# Exploring side-chain swaps in a minibinder against rad7

The target is UV-damaged DNA-binding protein rad7 from an unclassified Coemansia, possibly a single domain of it.

Target sequence: MAAFFARRNGFTRVDLGRCYMLTDNAVQELVRHSGATLRHLSLNSVDDSLTQNGLLALAGQMFEQCVGGKEPRLAEQTLGCVGLEVLDVSWVRSTTDNVLETVVSQCKRLASISVYGCGSVSAFAPVRPGLKYVGRECDTL

Starting binder sequence: MSTFEEIAKLVKESENKEIESLSIKTGRIYFTFKDGSTSSVDILSEMIEDILSGNFPKLVEKYR

Backbone model:
């Protein structure tokens, strides 16, 4: 019975680096399945297909696909990746200070965010004790 | 090995194990299980979403 076959346990460490075809919906499905368990996530260089909406899924904001020409709207709010500790969004150019504000606010265990090549991440990215940015341009000499 | 045979291998090897990590590189998915064992299979890009959702039964049905 395929419908009763158990879904896999939630994933703890996921590396999707250079998965250039990865979509916002794929990240949403990852968070639906593994949001409670995920501690480490790399989306390194997943640039072309991810928008801010895919990144907002890490904070539990699930935007529906455009249907019939409508603008995407928030369809569901979950807790997001509440245990996420390490996030690599290097070369994901949709990453902005505003997106990070939402993600950092919801993912309260985040300790490290790698942002190499994220030109829209500035000194005004959210701050929190125990959170560091790796590869932020304003932090280099 | 055929796509179905790779998926069957994945299901069989993971059947009684918890997945610790996964990594996708160059058309292949790599799993590490919490018991320290590993497995890998070739995949197609359209499989990624179903894998991330944990819906392995859907993969089996799709590629029978």
């Amino acid at each position: 019975m395929a419908a009763f076959f158990a879904r896999r346990n939630g994933f703890t460490r996921v590396d999707l680096g250079r998965c250039y075809m990865l979509t916002d919906n794929a990240v949403q499905e990852l968070v639906r399945h593994s949001g409670a368990t995920l501690r480490h996530l790399s989306l390194n260089s997943v640039d072309d297909s991810l928008t801010q909406n895919g990144l907002l899924a890490l904070a539990g904001q699930m935007f529906e696909q455009c249907v019939g020409g409508k603008e995407p709207r928030l369809a569901e709010q979950t807790l997001g990746c509440v245990g996420l500790e390490v996030l690599d969004v290097s070369w994901v150019r949709s990453t902005t200070d505003n997106v990070l504000e939402t993600v950092v606010s919801q993912c309260k265990r985040l300790a490290s965010i790698s942002v190499y090549g994220c030109g829209s991440v500035s000194a005004f990215a959210p701050v929190r004790p125990g959170l560091k940015y790796v590869g932020r341009e304003c932090d280099t000499l | 090995m055929s796509t179905f045979e790779e998926i069957a291998k994945l299901v069989k090897e993971s059947e009684n194990k918890e997945i610790e990590s996964l990594s996708i590189k160059t058309g292949r998915i790599y799993f590490t299980f919490k018991d320290g064992s590993t497995s890998s299979v070739d995949i197609l890009s359209e499989m990624i979403e179903d894998i991330l959702s944990g819906n392995f039964p859907k993969l089996v049905e799709k590629y029978r």

All structures and binding effects here are computed, and none has been checked by experiment.

## 1. Glu49 to Asp

The starting binder is the first template. Its Glu49, in helix 2, hydrogen bonds to target Asn25 and rests against Ala26 and Glu29. With aspartate here, predicted affinity decreases, so the swap is dropped.

Asp49 still reaches target Asn25 and Ala26 but not Glu29, and backbone hydrogen bonds to target Arg8 and Asn9 vanish elsewhere. A negative charge held closer to the helix may fit poorly.

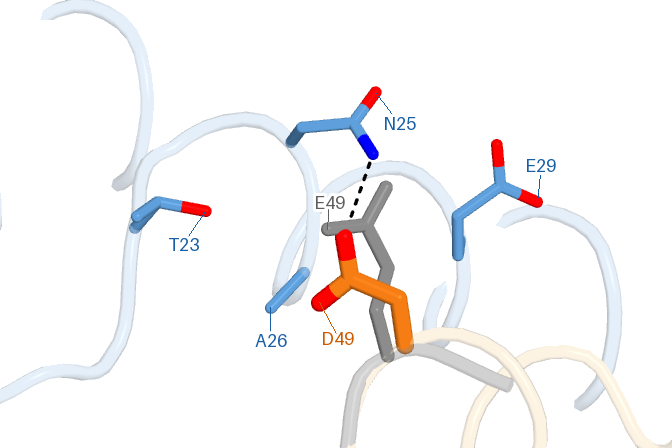
Binder Glu49 (gray) to Asp (orange), with target Thr23, Asn25, Ala26 and Glu29 in blue. Each close-up shows one of several predicted models, with close polar atoms joined by dashes; a bond that most other predictions lack is treated as absent in the text.

## 2. Ile24 to His

Binder Ile24, in strand 1, pairs its backbone with target Asp15 and touches Leu16 and Cys19. The histidine mutant ranks higher and becomes the template.

His24 keeps those contacts and adds a hydrogen bond to the target's Gly17 backbone. Binder Leu22 now meets target Leu16, and binder Ile43 and Ile48 reach target Met21, although several contacts with target Arg8 disappear. A compact ring that both packs and hydrogen bonds probably suits this loop.

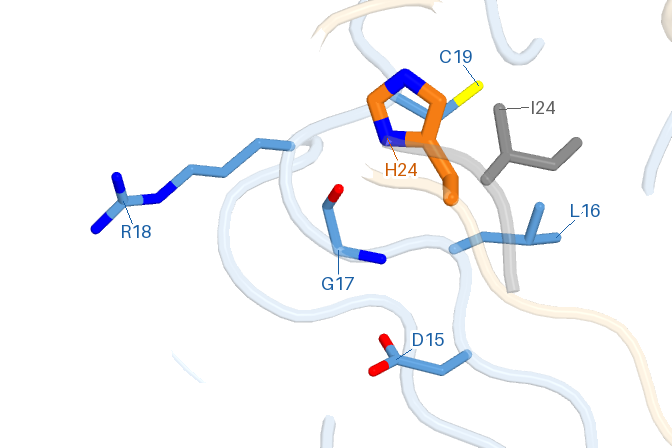
Binder Ile24 to His, beside target Asp15, Leu16, Gly17 and Cys19.

## 3. His24 to Arg

Arginine now replaces binder His24, which contacts the target from Asp15 to Gly17 and at Cys19. The predicted effect is strongly negative, and histidine stays.

Arg24 loses target Leu16 and the Gly17 bond. Packing on target Met21 also goes, while contacts appear at target Leu22 and Thr23. The long, flexible chain apparently cannot reproduce the ring's fit.

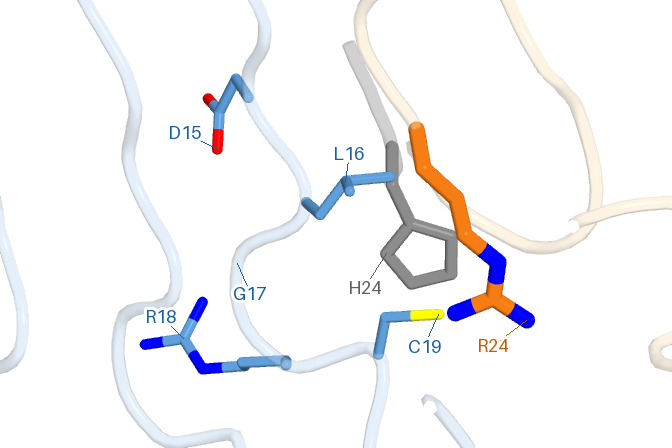
Binder His24 to Arg, beside target Asp15, Leu16, Gly17 and Cys19.

## 4. Leu22 to His

In strand 1, binder Leu22 nestles against target Phe11, Val14 and Leu16, and its backbone pairs with Arg13 and Asp15. By the model, the histidine mutant is far less likely to bind, and it is discarded.

No reliable binding arrangement emerges. A polar ring is probably costly to bury among these hydrophobic side chains.

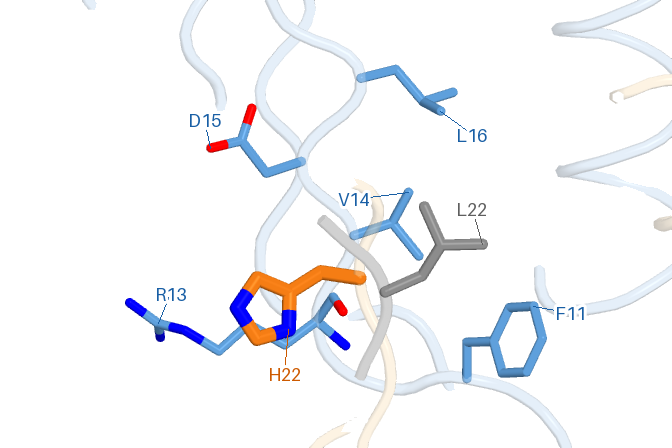
Binder Leu22 to His, with target Phe11, Val14 and Leu16.

## 5. Glu15 to Ser

Binder Glu15 sits in a loop with no lasting target contact. Swapping in serine leaves predicted affinity about the same, and the template keeps glutamate.

Ser15 is equally detached from the target, which may be why removing the charge matters little.

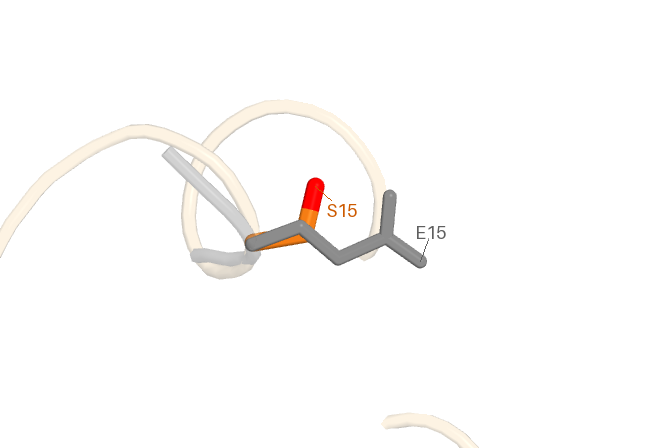
Binder Glu15 to Ser, with no target residue close enough to draw.

## 6. Leu22 to Trp

This swap puts tryptophan where binder Leu22 meets target Phe11, Val14 and Leu16. The mutant ranks far lower, so leucine remains.

The model cannot place this binder with confidence. Tryptophan is hydrophobic but probably too bulky; taken with histidine, it suggests that the site prefers a moderately sized aliphatic group.

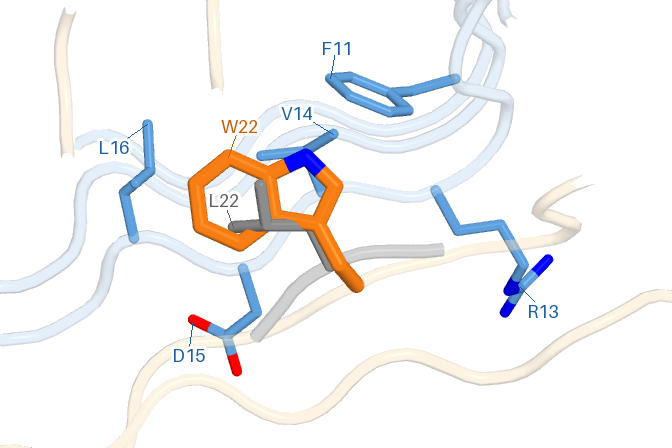
Binder Leu22 to Trp, with target Phe11, Val14 and Leu16.

## 7. Glu18 to Arg

Glu18, in a binder loop, lies against target Asn9. Reversing its charge with arginine has a roughly neutral predicted effect, and the template stands.

Arg18 only grazes target Asn9, and binder Glu20 loses its backbone bond to target Arg13. Charge at position 18 seems unimportant.

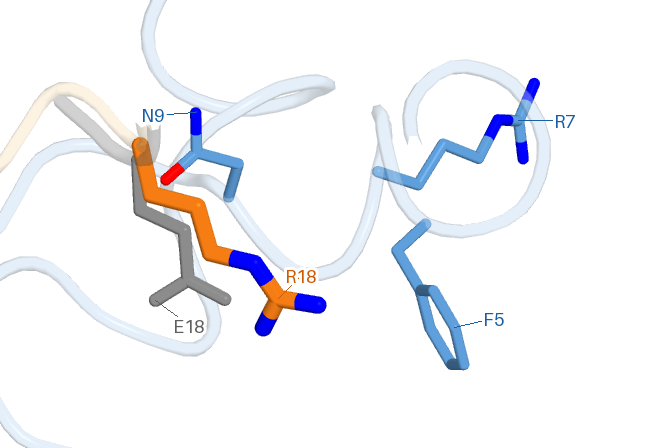
Binder Glu18 to Arg, near target Phe5, Arg7 and Asn9.

## 8. Leu52 to Asp

From helix 2, binder Leu52 presses against target Leu16, Ala26 and Leu30. Predicted affinity decreases sharply with aspartate, and the swap is rejected.

The complex no longer has a dependable predicted geometry. Burying a carboxylate in this nonpolar patch would strip away its water with little compensation, a likely cause.

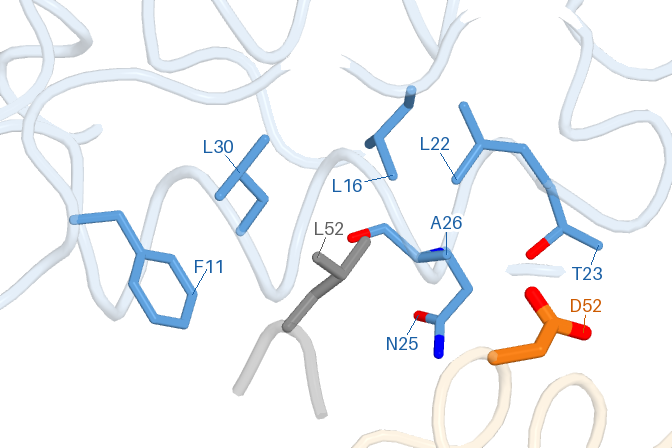
Binder Leu52 to Asp, laid onto the template's pose, with target Leu16, Ala26 and Leu30.

## 9. Ile48 to Leu and Glu49 to Pro

Two neighbors in helix 2 change together. Binder Ile48 touches target Cys19 and Met21, while binder Glu49 hydrogen bonds to target Asn25 and touches Ala26. Predicted affinity increases, and both swaps join His24 in the template.

Leu48 keeps its partners and adds target Leu22. Pro49 touches only target Ala26, and binder Ser53 leaves target Glu29. Leucine may cover the hydrophobic surface better, and proline may stiffen the early part of the helix, but neither swap is tested alone.

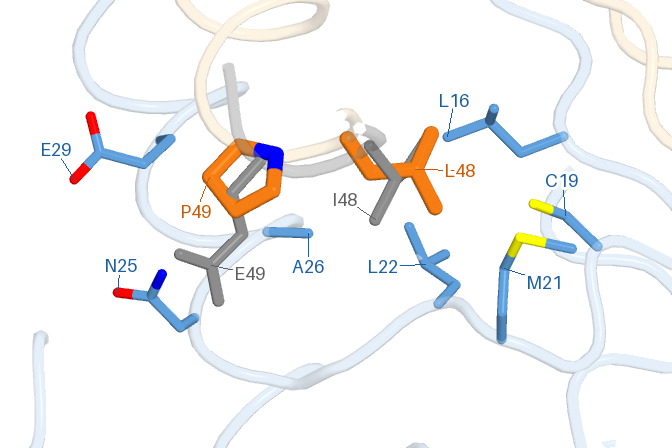
Binder Ile48 to Leu and Glu49 to Pro, with target Cys19, Met21, Leu22, Asn25 and Ala26.

## 10. Glu20 to Leu

In the template, Glu20 of binder strand 1 pairs its backbone with target Thr12. Leucine makes binding much less likely, by the model, and is not kept.

The pairing survives, and binder Ser53 regains target Glu29, but binder Ile19 loses its backbone bond to target Asn9. These small changes hardly explain the size of the drop. Lost attraction to target Arg13, the glutamate's salt bridge partner in the starting design, may contribute.

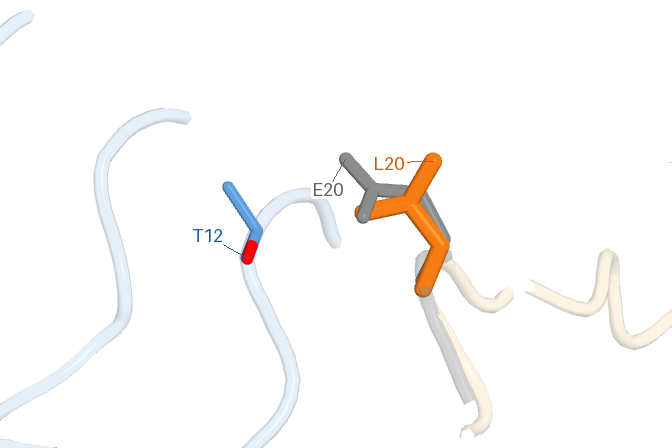
Binder Glu20 to Leu, beside target Thr12.

## 11. Ser14 to Ala and Ser53 to Ala

Binder Ser14, in helix 1, has no persistent target contact, while binder Ser53, in helix 2, makes a backbone hydrogen bond to target His33. With alanine at both, the mutant ranks far below the template and is set aside.

Ala14 gains a backbone bond to target Arg8, and Ala53 trades target His33 for contact with Glu29. Target Asn9 bonds to binder Glu18 instead of Ile19. The new bonds may be poor substitutes, though this mutant cannot separate the two swaps.

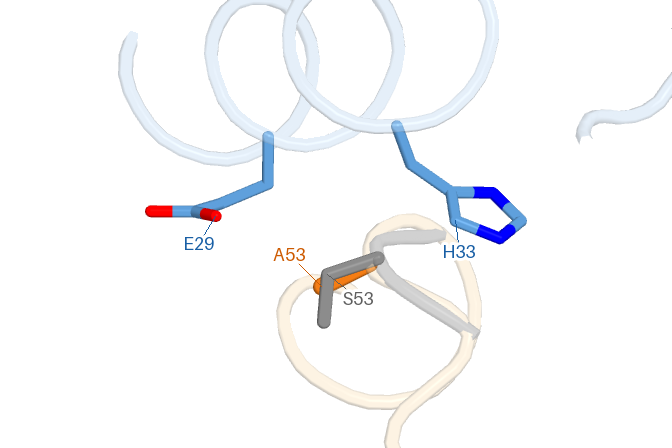
Binder Ser53 to Ala, with target Glu29 and His33.

## 12. Ser14 to Ala and Glu15 to Ser

Neither of these adjacent binder residues steadily touches the target. Swapping both has a large negative predicted effect, leaving the template unchanged.

Ala14 and Ser15 also lack steady contacts. Binder Ser53 picks up target Glu29, but binder Glu18 and Ile19 lose their hold on target Asn9, perhaps because the loop shifts. Since Ser15 alone is neutral on an earlier template, suspicion falls on Ala14 or the combination.

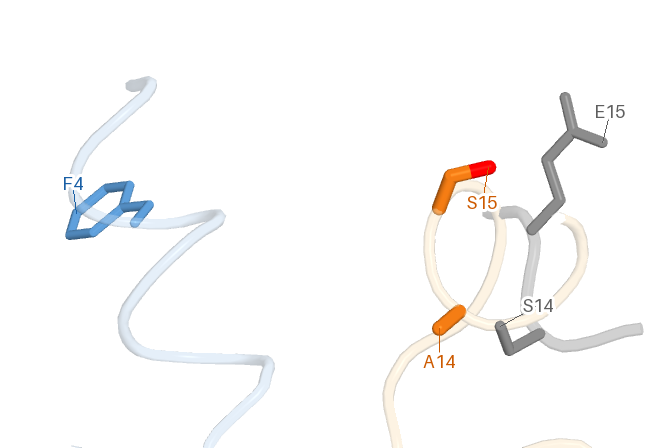
Binder Ser14 to Ala and Glu15 to Ser, near target Phe4.

## 13. Glu15 to Ser and Ser53 to Ala

This mutant alters binder Glu15, which has no regular target partner, and binder Ser53, whose backbone bonds to target His33. Predicted affinity decreases, and neither swap is carried forward.

Ala53 retains that bond and touches target Glu29. Binder Glu18 and Ile19 again let go of target Asn9, which may account for the decline.

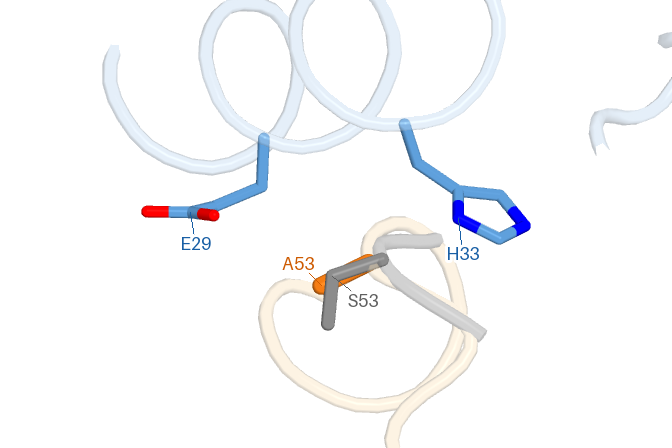
Binder Ser53 to Ala, beside target Glu29 and His33.

## 14. Ile19 to Thr and Leu44 to Ile

Both positions lie in binder loops. Ile19 leans on target Phe11 and bonds through its backbone to Asn9, while binder Leu44 just brushes target Met21. The double mutant ranks lower and is dropped.

Thr19 still touches target Phe11, now joined by binder Phe31, and bonds to the backbone of target Asn9, which loses binder Glu18. Ile44 remains marginal. Reduced hydrophobicity beside target Phe11 is a plausible cause, but either swap could be responsible.

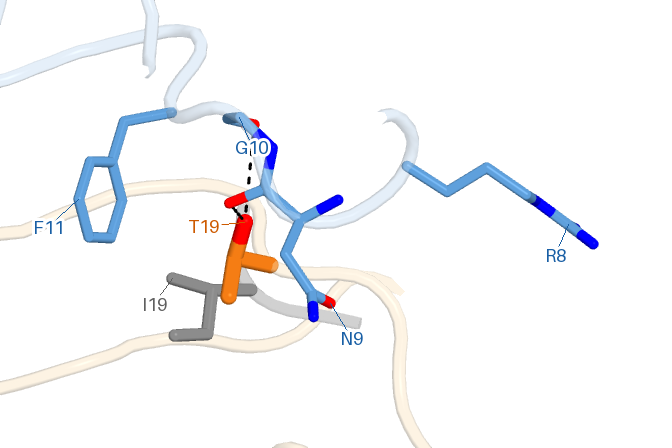
Binder Ile19 to Thr, with target Arg8, Asn9, Gly10 and Phe11.

## 15. Ser53 to Ala

Binder Ser53, whose backbone bonds to target His33, now changes alone. The predicted effect is negative, so serine stays.

Ala53 keeps that bond and adds target Glu29, but binder Ile19 loses its bond to target Asn9, suggesting an indirect effect on how the binder sits. This swap could explain mutant 13, while the steeper fall of mutant 11 points to an added cost from Ala14.

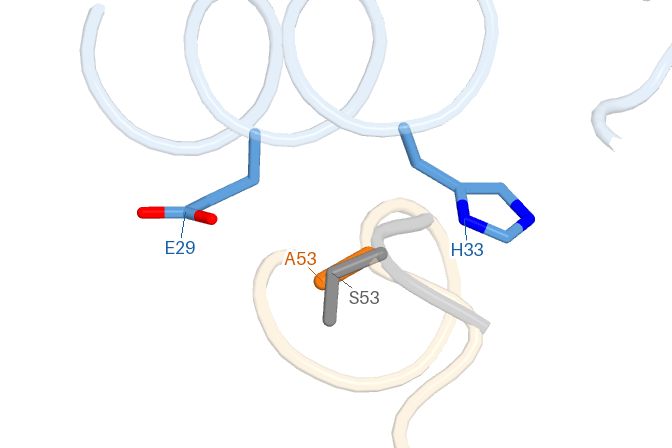
Binder Ser53 to Ala, near target Glu29 and His33.

## 16. Leu52 to Phe and Phe56 to Asp

Binder Leu52 contacts target Leu16, Ala26 and Leu30, whereas binder Phe56, in helix 3, has no stable target contact. The model finds this mutant far less likely to bind, and the template is retained.

The binder shifts position, and neither new residue engages the target steadily. Binder Ile43 and Leu48 leave target Met21, and the bond to target His33 breaks. Phenylalanine may crowd the patch, or aspartate may disturb the binder's fold.

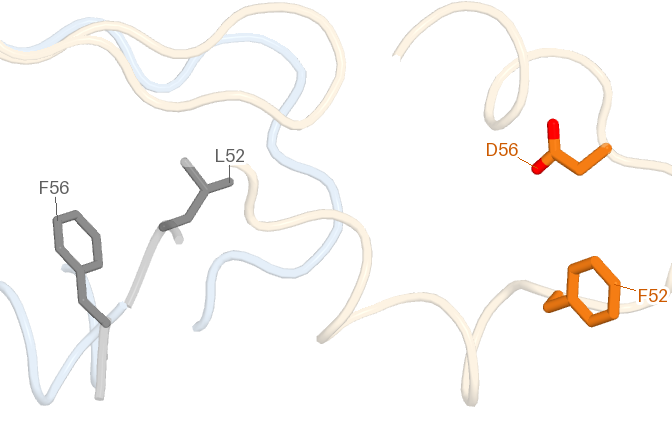
Binder Leu52 to Phe and Phe56 to Asp, with the template laid onto the new pose and no target residue close enough to draw.

## What the predictions favor

The best design is mutant 9, carrying Ile24 to His, Ile48 to Leu and Glu49 to Pro. It ranks far higher than the start, and its interface is predicted with confidence.

Final binder sequence: MSTFEEIAKLVKESENKEIESLSHKTGRIYFTFKDGSTSSVDILSEMLPDILSGNFPKLVEKYR

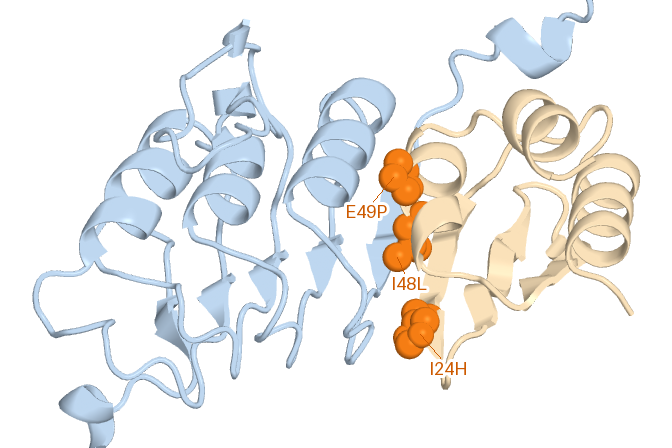
The final complex, with the target pale blue, the binder pale orange and side chains that differ from the start as orange spheres.

The predictions favor a binder strand whose backbone, at positions 20, 22 and 24, pairs with target Thr12, Arg13 and Asp15. They prefer glutamate at 20, leucine at 22 against target Phe11, Val14 and Leu16, and histidine at 24, which combines packing with a bond to target Gly17.

On binder helix 2, they favor Leu52 against target Leu16, Ala26 and Leu30, serine at 53, and the Leu48 and Pro49 pair over target Cys19, Met21, Leu22 and Ala26. At the edge, binder Ile19 covers target Phe11, and its backbone bond to target Asn9 is missing from many lower-ranked mutants.

By the model, the things to avoid in the binder are polar or bulky rings at 22, arginine at 24, leucine at 20, aspartate at 49 or 52, alanine at 53 and probably alanine at 14. Positions 15 and 18 tolerate the single swaps tried.